# Side-chain changes in a minibinder against 2'-5' RNA ligase

The target was 2'-5' RNA ligase from Actinomycetes.

Target sequence: MTADASASFVSGQTALVVPVPEAEPAVRAWRDRFDPAARAGVPAHVTVLFPFLPEPLVDAGTRAALDEIFGSHPSFDVRFEDCGRFPGLLYLAPAPDAPFRRLTEAVVARWPEAPPYGGKYEPHPHLTVAQSHDDTLLDEAEADIRTGLPFSARVSKVDLVAYTGTDWQHRTSFALR

Starting minibinder: SEEERKIFLALFSLLQLLQQRLFSAEREGGSRGEDSAEADILKALYNFFKELYEYFLRRLKSQ

Predicted starting complex, target first:
């Protein structure tokens, strides 16, 4: 509900995302067709926080603070072996998910004004595959995706991306420890 | 300029809330009457505040 990404993006929105290139063989075709974020240029990812601050407010001081925060968190391994659903949305579930939740919580604690509900954001880490009102389509996507599971990934960075009015573009990468 | 930054952040936050409300209304569909009229009003408000937001975004980018 409040964490649901809108299909419509607004110029100057930013997001903090963990890229998961290991997912691309399994999810790319479905995401390109049925995930608005992929159509707008975001590769396969787990969102740490969206929306973050609007781009003009992400200054050098903000980027330095993000670098310090993420640099204090260890890199970690994650496995994707199960699917999950939100209403109208198929996703892959990372295991463990606690390291992602800790990244989100650290950012929200530092910038409580970023979440729309004044810091009432409850993270549910996930890698979106497809969004559709057609449950039959989501069932087909899940059956296909499962042939590519399980896979593992190494999480070693968080990326800041910004919406230009036409697509999402990379701005800065922040290394984990 | 600090006041402009505060206005800009407030508009940004308002747009996020309006987007979420419109998205929820479209996904749930269904009810006639007040929900339909409310969706029209929310869409009009969204478009108006999006124009204000884009105005301030351009000003801050030019600084």
């Amino acid at each position: 509900m409040t964490a649901d990404a809108s299909a419509s993006f607004v110029s100057g929105q930013t997001a903090l995302v963990v890229p998961v290139p290991e997912a691309e063989p399994a999810v790319r075709a479905w995401r390109d067709r049925f995930d608005p974020a992929a159509r707008a240029g975001v590769p396969a990812h787990v969102t740490v926080l969206f929306p973050f601050l609007p781009e003009p407010l992400v200054d050098a001081g903000t980027r330095a603070a993000l670098d310090e925060i993420f640099g204090s968190h260890p890199s970690f391994d994650v496995r994707f072996e199960d699917c999950g659903r939100f209403p109208g949305l198929l996703y892959l579930a990372p295991a463990p998910d606690a390291p992602f939740r800790r990244l989100t919580e650290a950012v929200v604690a530092r910038w409580p004004e970023a979440p729309p509900y004044g810091g009432k954001y409850e993270p549910h880490p996930h890698l979106t595959v497809a969004q559709s009102h057609d449950d039959t389509l989501l069932d087909e996507a899940e059956a296909d995706i499962r042939t590519g599971l399980p896979f593992s990934a190494r999480v070693s960075k968080v990326d800041l991306v910004a919406y230009t009015g036409t697509d999402w573009q990379h701005r800065t990468s922040f290394a984990l420890r | 300029s600090e006041e402009e930054r505060k206005i800009f952040l407030a508009l940004f936050s308002l747009l996020q809330l309006l987007q979420q409300r419109l998205f929820s209304a479209e996904r749930e569909g269904g009810s006639r009457g007040e929900d339909s009229a409310e969706a029209d009003i929310l869409k009009a408000l969204y478009n108006f505040f999006k124009e204000l937001y884009e105005y301030f975004l351009r000003r801050l980018k030019s600084q």

All structures and binding effects described here were computed, not measured.

## The middle of the first helix

F12S+Q20A underperformed the starting design in silico. In the binder's first helix, F12 had rested against target Q13, P51, L53 and P54, while Q20 only grazed target Y117. The model could not place the variant reliably. Losing the ring was a plausible cause, but the two changes could not be separated.

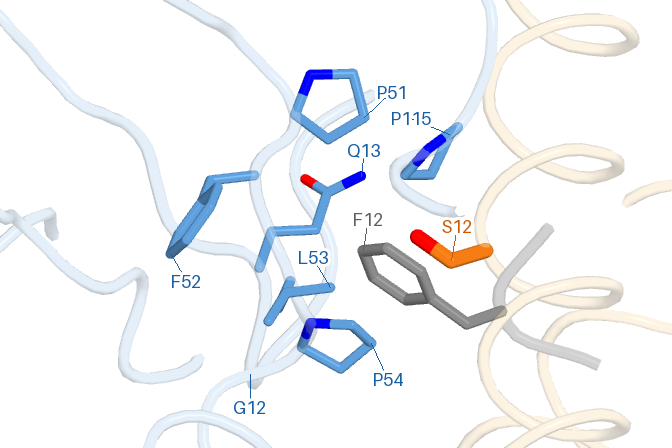
F12S with target Q13 and P51 to P54, showing the old side chain in gray, the new one in orange and target residues in blue. Dashes in these pictures mark polar contacts in a single prediction; the text goes by what most predictions agree on, which may be fewer bonds.

F12L alone was also predicted to impair binding, again without a dependable binding mode. Leucine kept the position hydrophobic, so the starting design may have needed the broader aromatic face to cover the target's prolines.

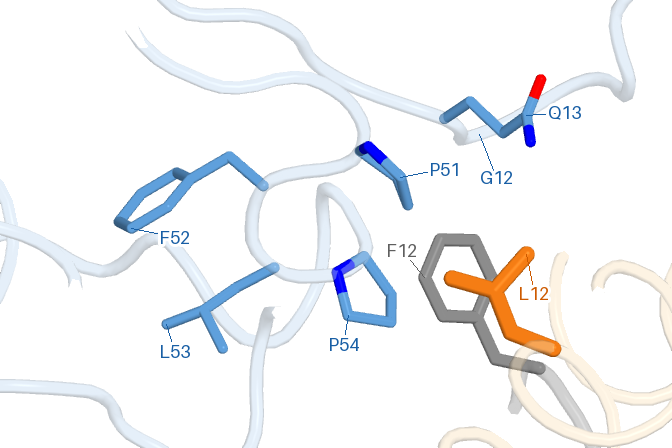
F12L beside target Q13, P51, L53 and P54.

Q19F underperformed in silico. Binder Q19 had hydrogen-bonded to target Q13 and the backbone of target S8. Phenylalanine cannot make those bonds, which may explain why the docking became uncertain.

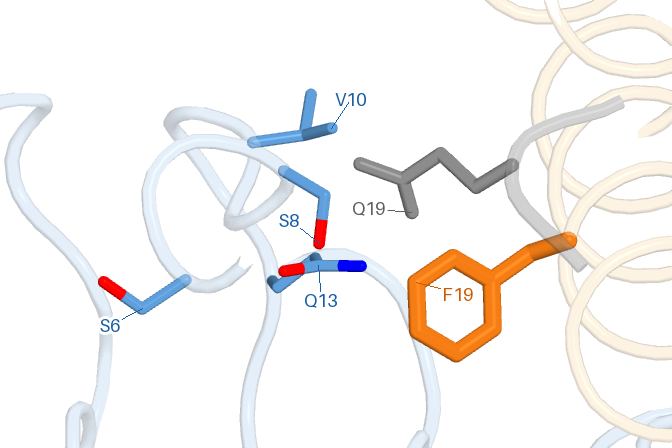
Q19F near target S8, V10 and Q13.

With L15W+Q19H, the prediction was again impaired binding and no trustworthy placement. Binder L15 had only brushed target V10. Tryptophan added bulk there, while histidine, though polar, differs from glutamine in reach and geometry; either could have been responsible.

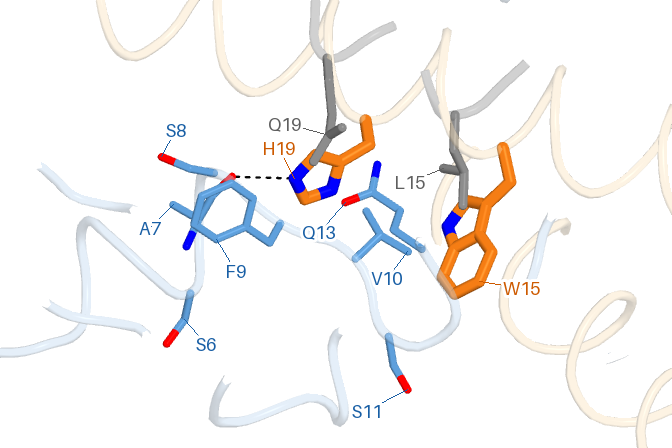
L15W+Q19H near target S8, V10 and Q13.

Q19A+L57F likewise underperformed in silico, leaving the starting design in place. Alanine removed the hydrogen-bonding amide, and phenylalanine enlarged a second-helix residue that had lain against target S11 and P56. With no reliable complex to inspect, neither change could be singled out.

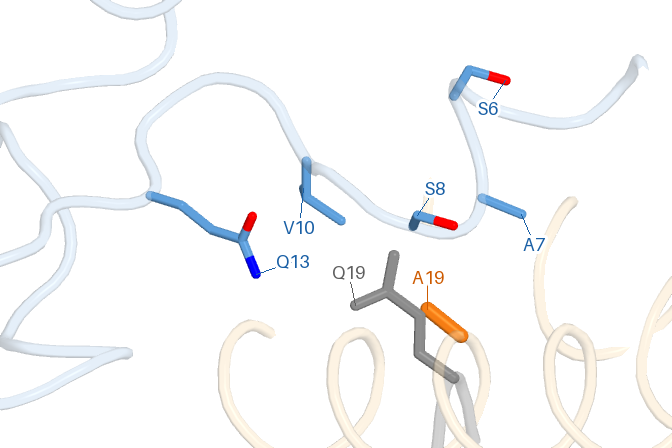
Q19A near target S8, V10 and Q13.

S13N was predicted to improve binding. Binder S13 had no consistent partner, whereas the longer asparagine hydrogen-bonded to the backbone of target E113, probably giving the helix an extra anchor on that loop. Binder F8 also gained contact with target L57. This became the best design so far.

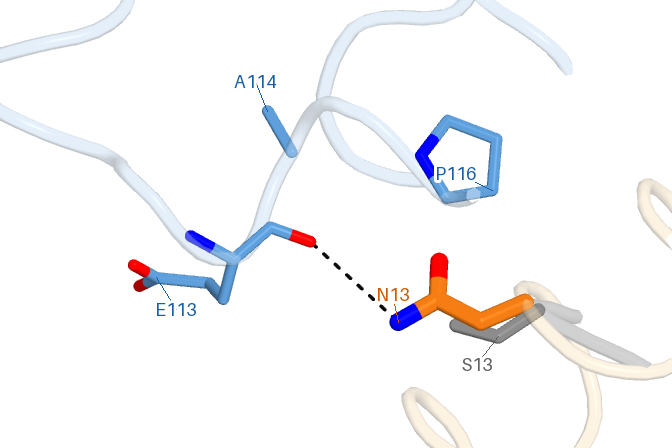
S13N beside target E113, A114 and P116.

F12L, tried again with N13 present, underperformed the best design so far by a wide margin in silico. The binder no longer docked convincingly, so the new hydrogen bond apparently could not make up for the ring's contacts with target Q13, P51, L53 and P54.

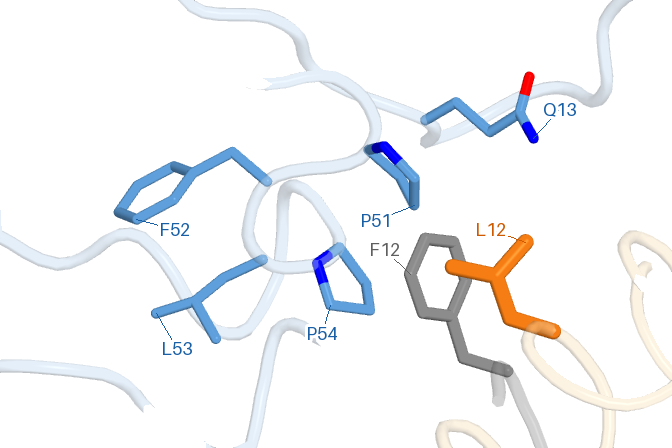
F12L against target Q13 and P51 to P54.

N13D was predicted to impair binding severely and left the binder's placement uncertain. Aspartate is about the size of asparagine, but it cannot donate a hydrogen bond to a backbone carbonyl, and it would put a negative charge near target E113. Both effects could have contributed.

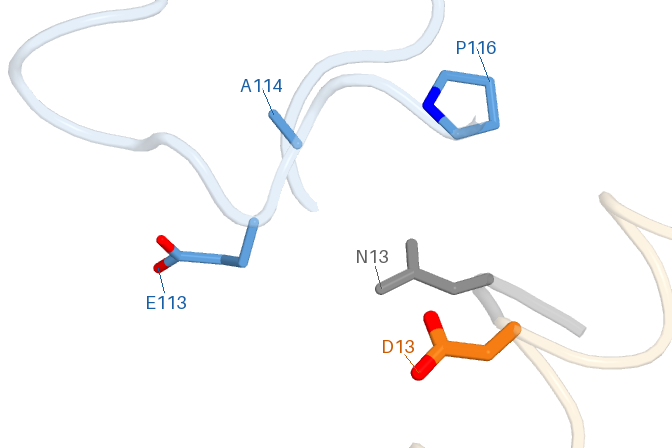
N13D beside target E113, A114 and P116.

## The target's N-terminal loop and proline-rich surface

F23S left predicted binding about the same and was not kept. Binder F23 had only skimmed target D4 and S6, while serine touched D4 and hydrogen-bonded to it. A bond at this probably exposed edge may be worth little, since water competes for the same groups.

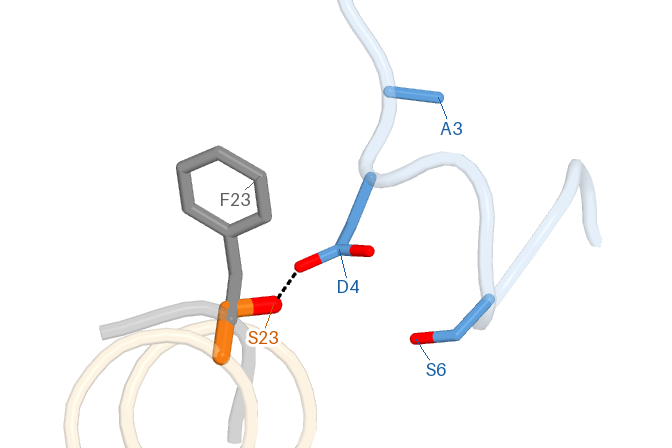
F23S near target A3, D4 and S6.

Q16F+F23Q outperformed the best design so far in silico, and both changes were carried forward. Binder Q16 had hydrogen-bonded to target Q13 and touched P51 and P116; phenylalanine instead settled against target F50 and P51. Binder Q23 merely grazed target A7. Aromatic packing at position 16 seemed the likelier source of the gain, though neither change was tested alone.

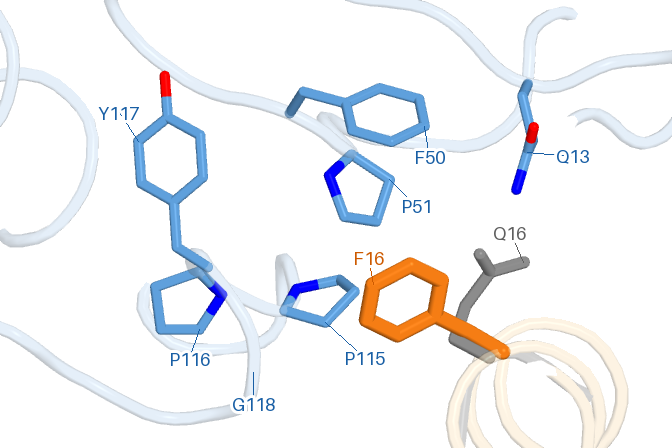
Q16F among target Q13, F50, P51 and P116.

L17V made no appreciable difference in silico and was set aside. Binder L17 had no lasting contact in this background, and valine only just reached target P116, so there was apparently little to gain or lose.

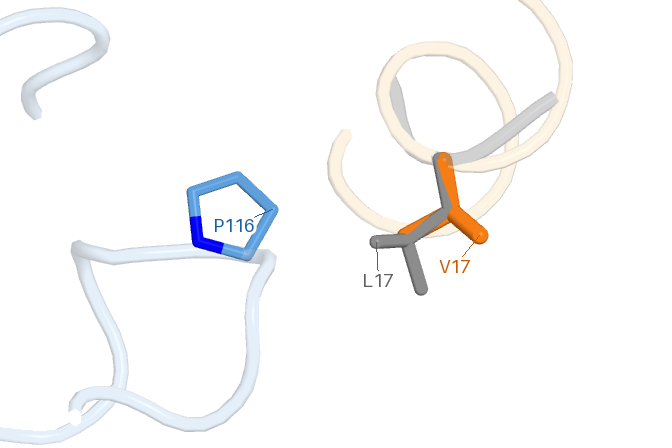
L17V near target P116.

F16I was predicted to impair binding greatly. Isoleucine touched target Q13 instead of F50 and P51, and binder F12 lost its contact with target L53. Hydrophobicity alone seemed insufficient: a shorter, branched side chain probably could not stand in for the flat ring.

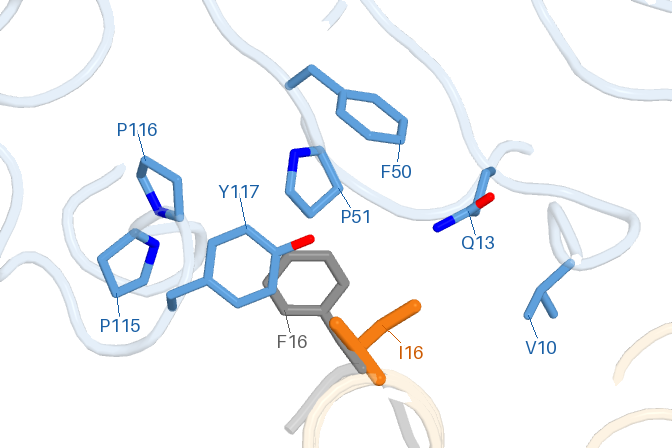
F16I among target Q13, F50 and P51.

F12S, now on its own, performed about as well in silico as the best design so far and was not adopted. Of the ring's partners, target Q13, P51, L53 and P54, serine retained only P54, while binder N13 picked up target P116. The contacts did not explain this tolerance. Perhaps F16 now supplied enough aromatic anchoring to make F12 less important.

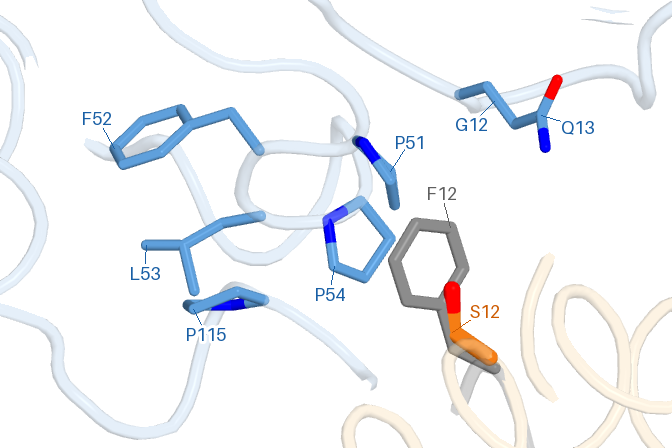
F12S beside target Q13, P51, L53 and P54.

## The second helix and the neighboring face of the first

Y53Q underperformed heavily in silico. Binder Y53, on the second helix, had leaned on target V10 and hydrogen-bonded to the backbone of target S11; glutamine held neither contact. The binder shifted, its L9 losing target L57, and its F12 giving up target P51 and L53 while gaining G12. Tyrosine's ring and hydroxyl therefore appeared to help position the whole binder.

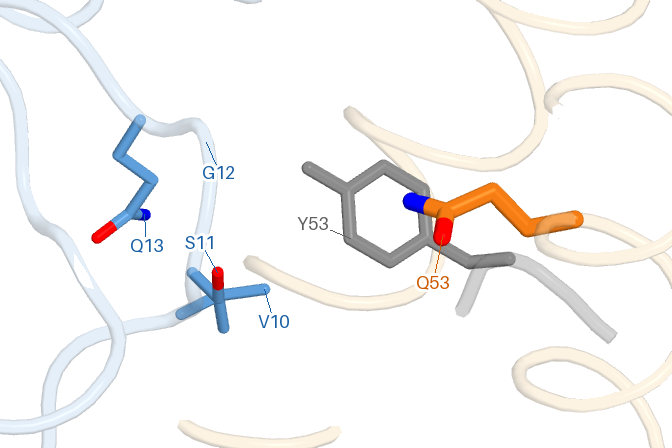
Y53Q near target V10, S11, G12 and Q13.

For R5K+F16V, the model predicted much impaired binding. Lysine preserved binder R5's contact with target L57. Valine touched target P51 and P115 but not F50, and binder F12 again lost target L53. The resemblance to F16I pointed toward position 16, although a cost from R5K could not be excluded.

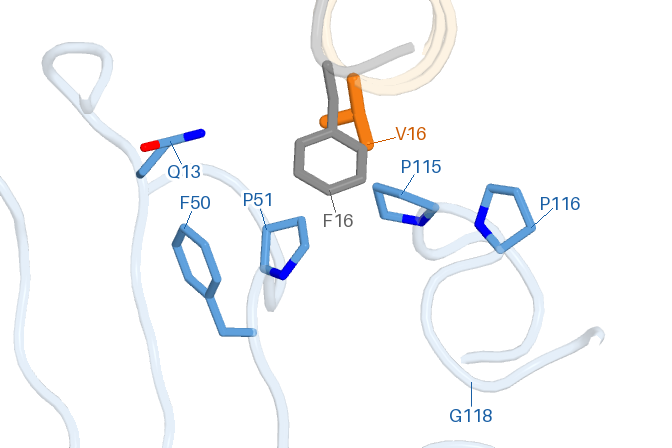
F16V among target F50, P51 and P115.

F16D+Q19E was predicted to impair binding sharply, and no credible complex emerged. One carboxylate replaced the ring lying on nonpolar target F50 and P51, and another replaced the amide bonded to the backbone of target S8. Either charge could have been costly to bury.

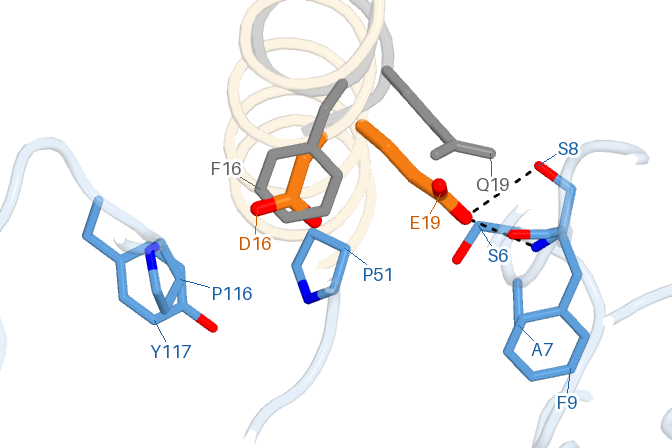
F16D+Q19E near target S8, P51 and P116.

N13Q+F16K also underperformed badly in silico, with the docking unresolved. Binder N13, by then only in light contact with target E113 and P115, was lengthened, while lysine brought a charge to the target's F50 and P51 patch. The latter looked the harsher change, but their effects were not separated.

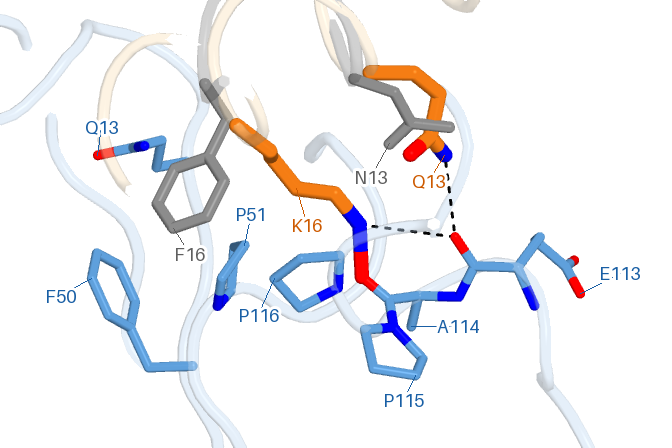
N13Q+F16K near target F50, P51, E113 and P115.

## The ends of the first helix

Predicted binding was essentially unchanged by E26L, which was not retained. Neither glutamate nor leucine at this binder position engaged the target consistently, so the added hydrophobic surface presumably had nothing to cover.

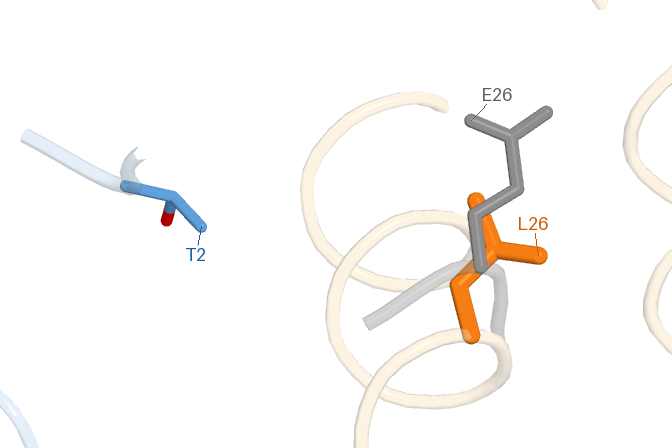
E26L with target T2.

F8L outperformed the best design so far in silico and was kept. Binder F8 had contacted target P54, P56 and L57, while leucine kept the prolines and let go of L57. The smaller side chain may have fitted more comfortably, but the contacts alone did not account for the gain.

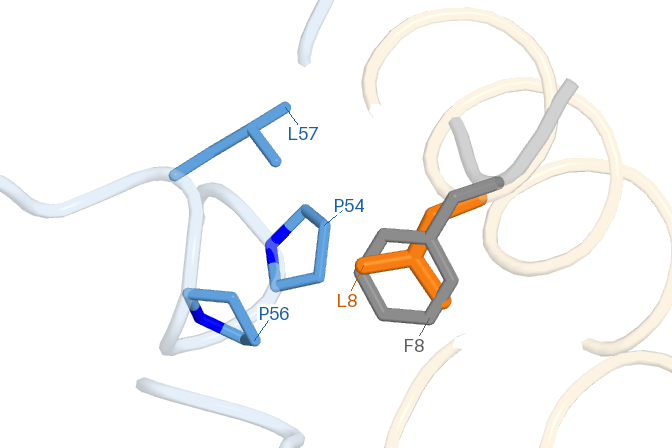
F8L beside target P54, P56 and L57.

## What this target wants from a binder

The best design overall carried F8L+S13N+Q16F+F23Q. It far outperformed the starting design in silico, and its interface was predicted with confidence.

Final sequence: SEEERKILLALFNLLFLLQQRLQSAEREGGSRGEDSAEADILKALYNFFKELYEYFLRRLKSQ

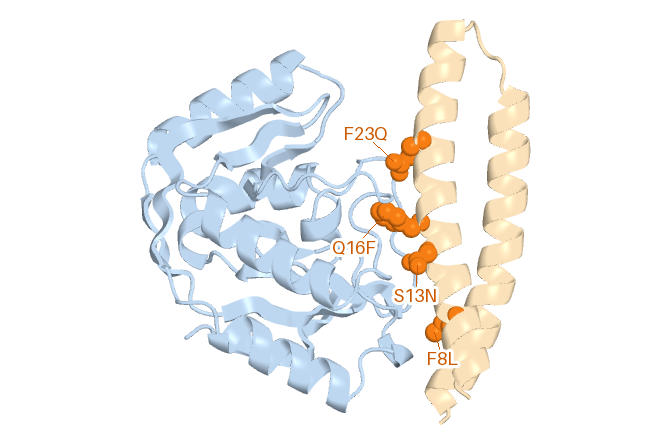
The whole final complex, with the target in pale blue, the binder in pale orange and side chains that differ from the start as orange spheres.

The predictions favored nonpolar coverage of the target's F50 to L57 stretch, supplied by binder L8, L9, F12 and F16, with binder L57 and L60 meeting target P56. Leucine was preferred to phenylalanine at binder position 8. Position 16 favored an aromatic ring, as every design with a branched or charged residue there fared much worse. F12 mattered in the earlier designs, although serine was tolerated once Q16F+F23Q was present.

Around that patch, the predictions favored neutral side chains that hydrogen-bond to the target's backbone: binder N13 to target E113, binder Q19 to target S8, and binder Y53 to target S11, with its ring on target V10. Aspartate at 13, phenylalanine at 19 and glutamine at 53 were each disfavored on their own, and no design that replaced Q19 held up.

At the rim of the final model, binder R5 and R27 formed salt bridges with target D59 and D4, though their value was not tested separately. The single changes at binder positions 17, 23 and 26 mattered little. Above all, the predictions argued against shrinking or charging position 16 and against giving up the backbone hydrogen bonds.